The target is a transcriptional regulator from Candidatus Bathyarchaeota, and the sequence shown may be only one of its domains. Proteins of this class control whether genes are read.

Target sequence: MPEEGIILSEHKQRADIIRRLARIEGHVGGVKRMVEGDKDCPAILLQIAAVRAALGKVSQIILEDHIETCVVKAVKEGKEAEAVRELKEAIARFF

The binder is a minibinder of 64 residues.

Starting design: GVTRRERERNAITAKAVDQFFEIGRQNGFSPDDMREMVDDYVAGFPPSEADFARRHLADLIEAA

Predicted structure:
Amino acid sequence: MPEEGIILSEHKQRADIIRRLARIEGHVGGVKRMVEGDKDCPAILLQIAAVRAALGKVSQIILEDHIETCVVKAVKEGKEAEAVRELKEAIARFF
Amino acid sequence: GVTRRERERNAITAKAVDQFFEIGRQNGFSPDDMREMVDDYVAGFPPSEADFARRHLADLIEAA
């Protein structure tokens, strides 16, 4: 049955990630326009901080999805030790 | 009870939200998009300061 091949969280997460990245792209464009318009440095830095926070949320969503995938793999394949190792590697790259 | 440090941080936050609102308006962000991005920005803020940011955005959206 193809039901297990279409994980709702996987499709939902991908669409949400894409939507958030599209907004971040527009936000970065706004910051670029601030620089072009000679807005003061503190104002630009505040907006950069907001962009970083938005990217941080996207990173969190991606990591959470990866954790869910690793847990499902461990349960279905009986490879708990391999799944834990993969999670540790992913966390190390992110943090 | 708002402390001096809290007032100073809220002033900075208000400026950030003002500028974000202008960028959002220029890019056609929906009110829900803007609320979500402010929520992301204030993640980890003390609750009263996060509430201040959300209220400030709500006021800007209402006035628009």

The site lies on target helices and has two characters. One part is strongly basic, with R19, R20, R23, R33 and K57, and has H27 nearby and a lone acid, D16. The other is made of small or greasy residues: L46, A49, A50, V51, A53 and A54, with Q47 at its edge.

Two binder helices cover this surface. In helix 1, I12 and A16 rest on target L46, Q19 lies against A43 and Q47, F20 meets H27, and I23 sits among H27, G30 and Q47. N27, near the end of that helix, hydrogen-bonds through its side chain to the backbone of G26. In the loop, F29 lies against R23. In helix 2, D33, E36 and D40 form salt bridges with the target's arginines, M37 covers R23 and H27, and Y41 reaches A49 and A50.

Structures and binding outcomes alike are computed here, not measured, so read every effect as a prediction. Each variant is compared with the reference, the best design so far.

Y41→K, helix 2

This mutation swaps an aromatic ring for a flexible, positively charged chain. The variant scores below the reference, which stays as it is. In the reference, Y41 lies against target A49 and A50. The model gives K41 no reliable placement, so its new contacts can't be read. A likely reason for the drop is the loss of the ring's broad, greasy surface over the alanines.

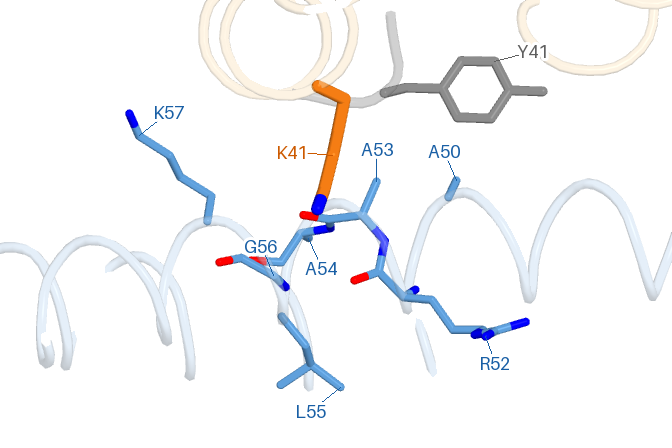
Y41→K laid onto the earlier design's pose, with the old side chain gray, the new one orange and target residues, including A50, A53 and K57, blue. Here and below, any dashes link polar atoms that lie close in one sampled model; a bond that most other predictions lack is treated as absent in the text.

D32→A, helix 2

Here an acid becomes a small, neutral residue. The variant ranks about level with the reference, and the mutation is not carried forward. Neither D32 nor A32 has a steady contact with the target. The flat result fits a side chain that takes no direct part in the interface.

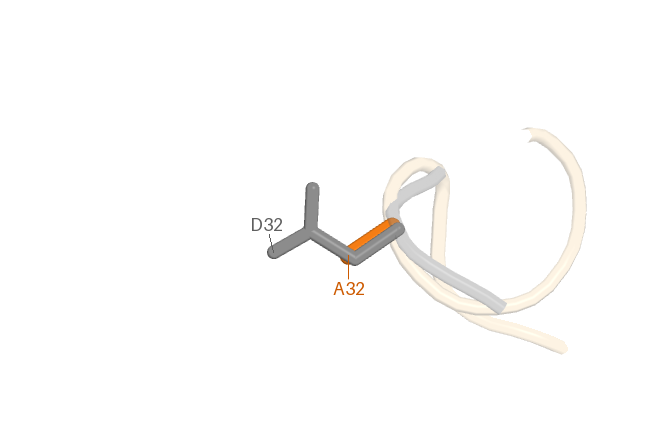
D32→A, with no target residue close enough to be drawn.

F29→N, loop

An aromatic residue gives way to a small polar one. The variant is predicted to bind more tightly than the reference and replaces it. F29 rests on target R23, while N29 makes only slight contact there. Elsewhere, binder Q26 now lies against R33, N27 hydrogen-bonds to R33, and D40 touches A54. Polar asparagine may simply suit this charged neighborhood better than a greasy ring, though the new contacts lie away from the mutation itself.

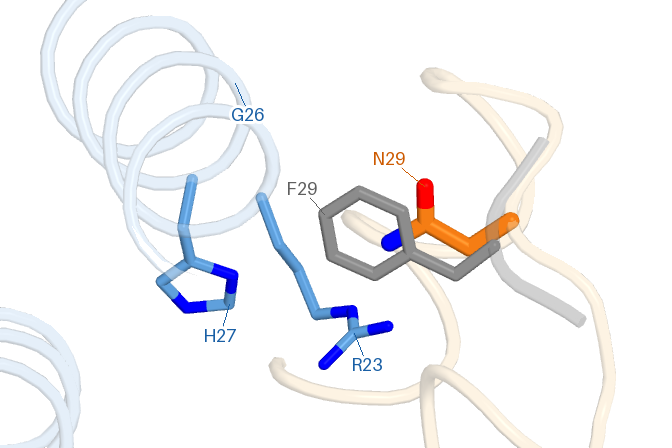
F29→N near target R23, G26 and H27.

I23→E, helix 1

A greasy side chain becomes an acidic one. This variant ranks far lower than the reference, so I23 stays. I23 sits against target H27, G30 and Q47, in the middle of the helix's contact face. E23 has no dependable modeled position, so its contacts say little. The probable cost is placing a charged, water-loving group where a greasy one was buried against the target.

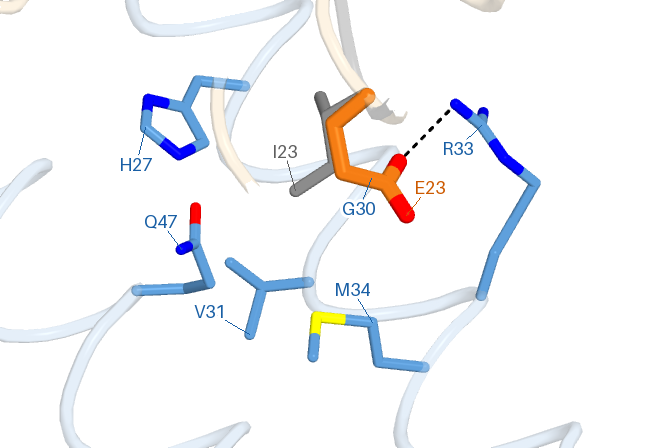
I23→E beside target H27, G30, M34 and Q47.

D33→Q, helix 2

The acid is replaced by a neutral side chain that is one carbon longer. In silico, the variant underperforms the reference, and D33 is kept. D33 both touches target R23 and forms a salt bridge with it; Q33 has only a light contact. Losing the negative charge opposite an arginine is a plausible reason.

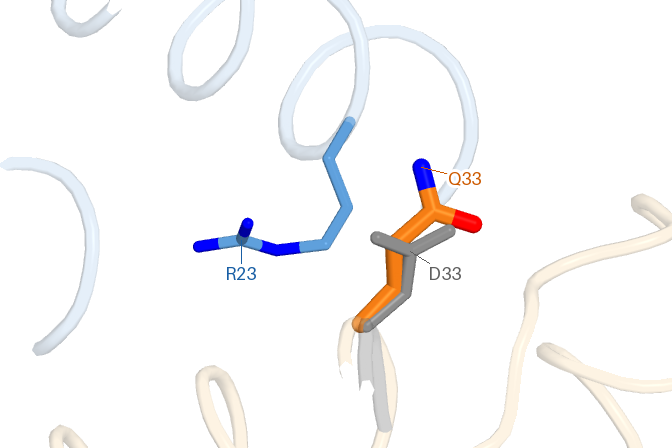
D33→Q facing target R23.

Y41→Q, helix 2

The tyrosine is now exchanged for a neutral polar residue. The variant is predicted to bind more weakly than the reference, which stands. Q41 does engage the target: its side chain hydrogen-bonds to the backbone of A50 and lies against A50 and A53. Meanwhile I12 loses L46, F20 loses A50, and M37 loses R23. With lysine and glutamine both ranking lower, the shared loss of the aromatic ring is the simplest explanation.

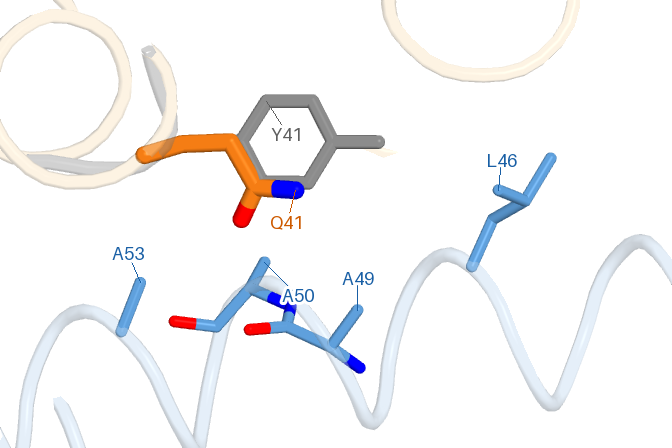
Y41→Q near target L46, A49, A50 and A53.

F20→Y, helix 1

This mutation keeps the ring and adds a hydroxyl group. The variant ranks lower than the reference, and F20 remains. Both residues touch target H27 and A50, so the listed contacts do not explain the drop. The added polar group may be unwelcome on this greasy surface, but that is only an inference.

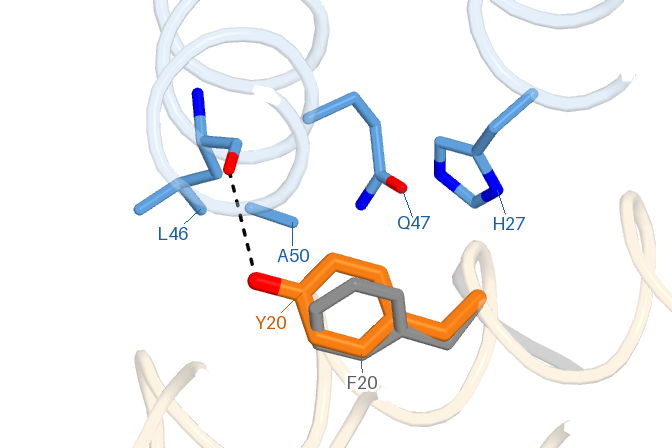
F20→Y beside target H27, L46, Q47 and A50.

Q19→G, helix 1

A long polar side chain is removed altogether. The variant outperforms the reference in silico and becomes the new one, now carrying N29 and G19. Q19 lies against target M34 and Q47; G19 keeps only a faint contact with Q47. Nearby, F20 moves from H27 to Q47. The gain comes despite fewer contacts at position 19, and despite glycine's usual tendency to loosen a helix. Perhaps the bulk of glutamine was a poor fit here.

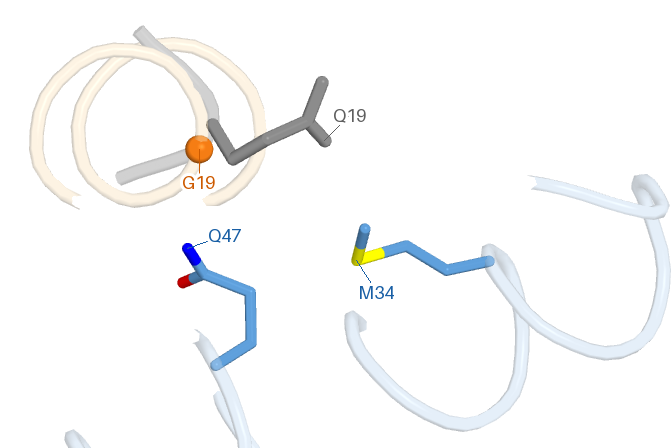
Q19→G near target M34 and Q47.

D33→Q with G19 in place, helix 2

The same swap of acid for neutral amide is now made in the new reference. This time it makes next to no difference to the ranking, and D33 is retained. In this reference D33 touches target R23 but shows no salt bridge, and Q33 again has only light contact. With no salt bridge to lose, removing the charge may cost less than before.

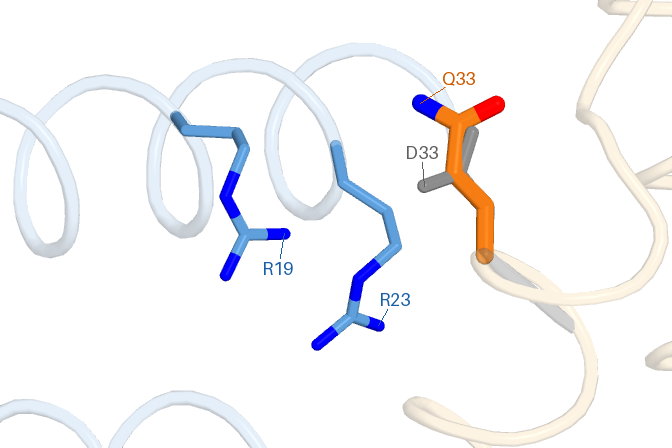
D33→Q near target R19 and R23.

G19→S, helix 1

Glycine becomes serine, a small residue with a hydroxyl group. The variant scores below the reference, so G19 stays. S19 lies more fully against target Q47, F20 returns to H27, N27 touches G26, and D33 forms a salt bridge with R19. Only F20's contact with Q47 is lost. On contacts alone this looks like an improvement, so they do not account for the result. Along with the glutamine result, it suggests that position 19 does best with no side chain.

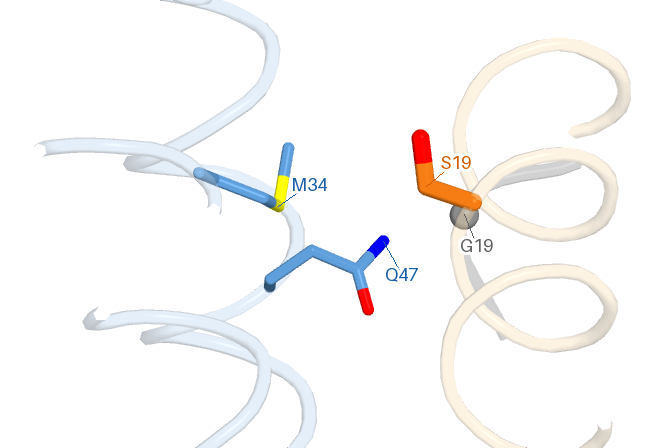
G19→S near target M34 and Q47.

N27→R, helix 1

A compact polar side chain is exchanged for a long, positively charged one. The variant is predicted to bind far more weakly, and the reference holds. N27 hydrogen-bonds through its side chain to the backbone of target G26, and also bonds to R33. R27 still touches G26 but has neither hydrogen bond. Bringing a positive charge close to the target's own R33 probably adds repulsion.

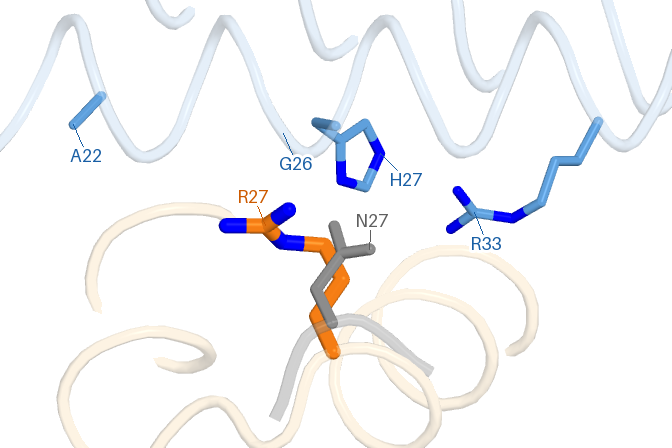
N27→R near target A22, G26, H27 and R33.

D33→W, helix 2

The acid becomes the largest aromatic residue. The variant ranks level with the reference, and the mutation is not adopted. W33 spreads over target R19, A22 and R23, where D33 touched only R23. At the same time, M37 loses R23 and Y41 loses A49. The contacts gained and lost may roughly cancel.

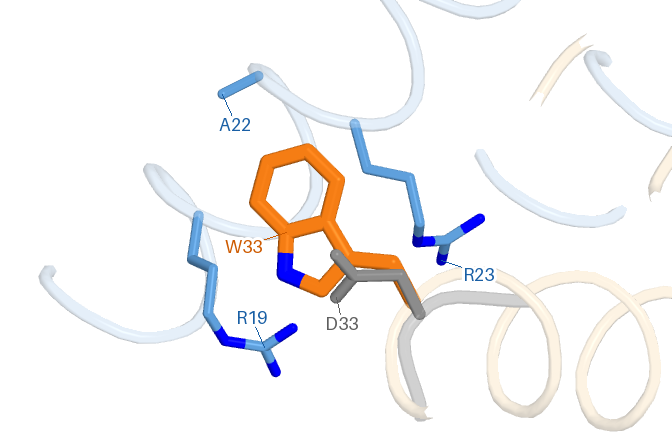
D33→W over target R19, A22 and R23.

I12→T, helix 1

A greasy branched side chain becomes a smaller one with a hydroxyl group. No real change in predicted binding follows, and I12 remains in the reference. Both residues rest on target L46, although Y41 loses its contact with A49. The contact with L46 seems to survive the added polarity, which would fit a position that is not critical.

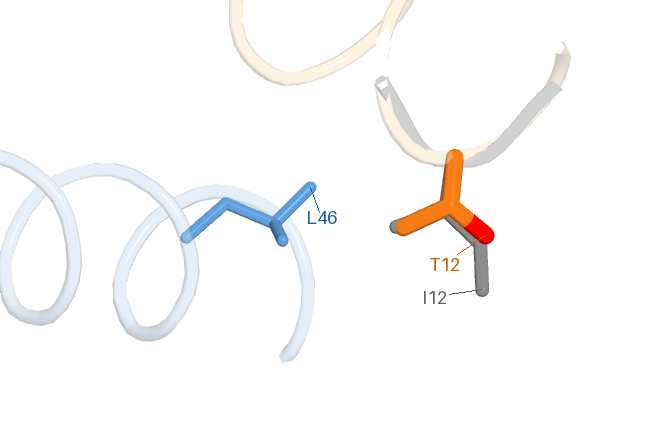
I12→T against target L46.

D33→E, helix 2

This mutation keeps the negative charge and lengthens the side chain by one carbon. The variant scores about the same as the reference, which is left unchanged. D33 and E33 both touch target R23. Same charge, same neighbor and a small change in size make the flat result unsurprising.

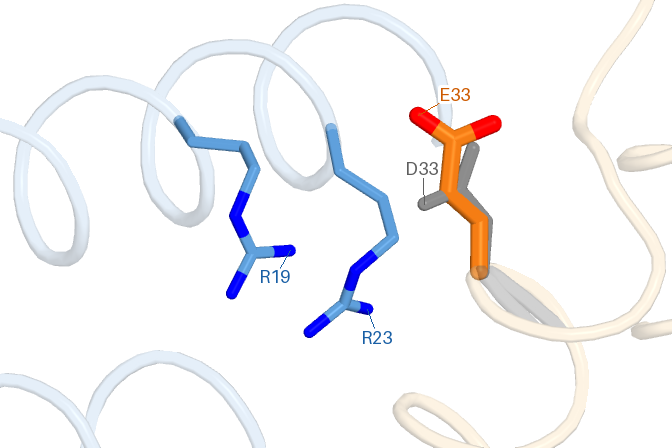
D33→E near target R19 and R23.

F20→I, helix 1

The aromatic ring gives way to a smaller, branched, equally greasy side chain. The variant ranks higher than the reference and takes its place, adding I20 to N29 and G19. F20 lies against target Q47 and A50; I20 touches H27 and A50, and its backbone hydrogen-bonds to Q47. In helix 2, M37 now reaches V51. A slimmer greasy side chain may let the helices sit better on this surface, whereas the earlier tyrosine kept the bulk and added polarity.

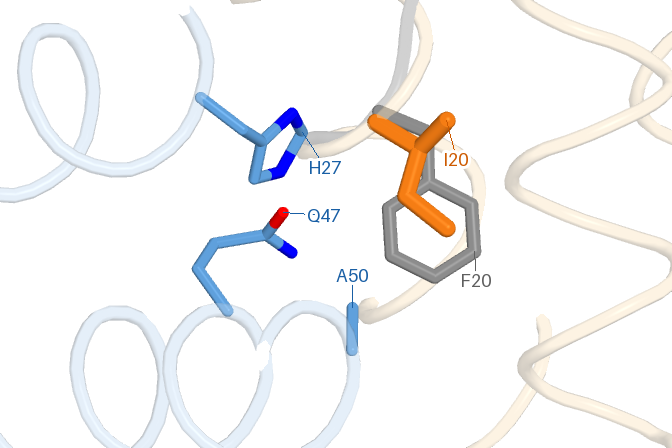
F20→I near target H27, Q47 and A50.

I23→Q, helix 1

A greasy side chain becomes a neutral polar one. The variant underperforms the reference in silico, and I23 stays. Q23 keeps target H27 and G30, and its side chain hydrogen-bonds to the backbone of G30, but it loses Q47. N27 gains contact with G26, while M37 loses V51. Since glutamine carries no charge, polarity alone seems enough to hurt here.

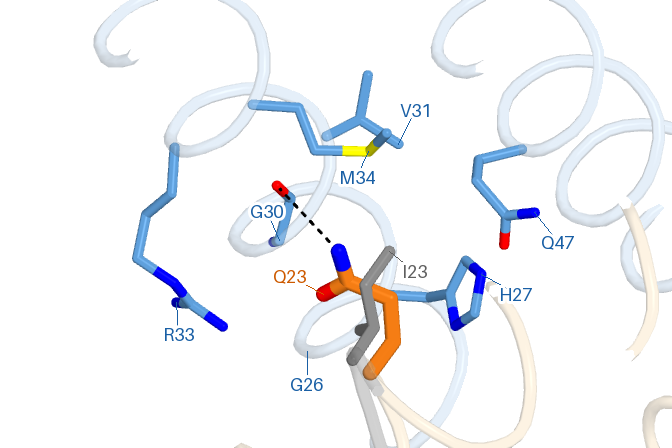
I23→Q near target H27, G30, M34 and Q47.

I23→D, helix 1

Here the same isoleucine is replaced by a short acid. The variant is predicted to bind more weakly than the reference, so the mutation is dropped. D23 keeps only target H27, losing G30 and Q47. I20 also loses H27, Q26 its hydrogen bond to R33, and M37 its contact with V51, while N27 gains G26. A short, charged group likely cannot replace the greasy cover that isoleucine provides.

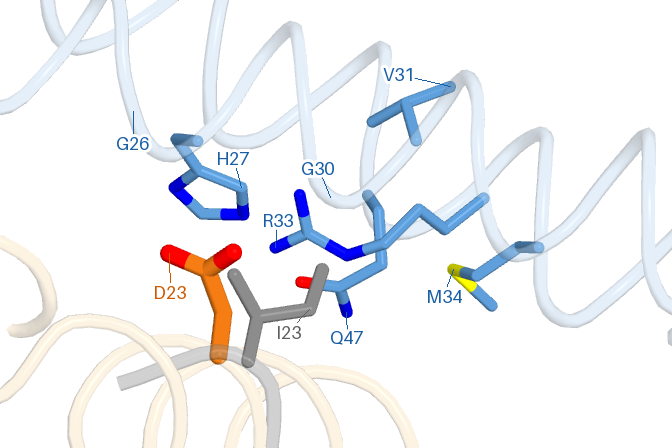
I23→D near target H27, G30, R33 and Q47.

The final design

The best design is the reference that carries F29→N, Q19→G and F20→I. Together, these mutations give it a far higher predicted ranking than the starting design.

Final design: GVTRRERERNAITAKAVDGIFEIGRQNGNSPDDMREMVDDYVAGFPPSEADFARRHLADLIEAA

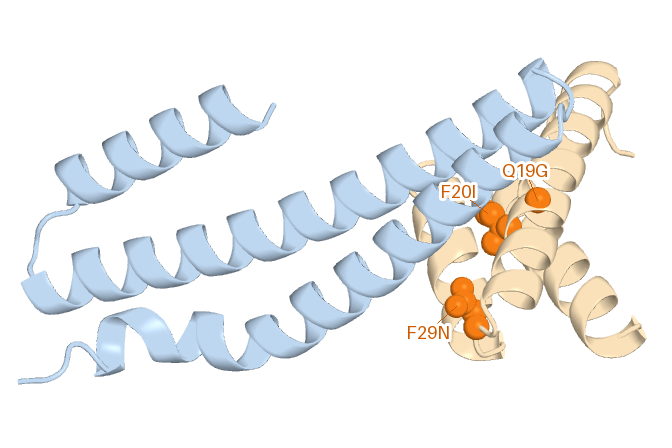
The whole final complex, with the target pale blue, the binder pale orange and the side chains that differ from the start shown as orange spheres.

What this target wants from a binder

The predictions favor a greasy core on helix 1. Position 23 should stay hydrophobic: E, Q and D all rank lower than I, whether charged or not. Position 20 also wants a greasy side chain, with I preferred to F, and Y below F. Position 19 favors glycine over both Q and S, though the contacts do not explain why. I12 can become T with little predicted effect.

At the end of helix 1, N27 suits its place, with hydrogen bonds to target G26 and R33. Avoid a long positive side chain there. In the loop, N at position 29 is favored over F.

On helix 2, Y41 covers the target's alanines, and neither K nor Q replaces it well. Position 33 is forgiving: E and W rank level with D, and Q ranks lower in one reference but level in a later one. D32, which has no steady contact, can become A without a clear effect.

E36 and D40 pair with the target's arginines, while M37 spans R23, H27 and the greasy patch. These three were never varied, nor was A16, which rests on L46. Keeping acids opposite the arginines is sensible chemistry, but how much each of these residues matters remains untested.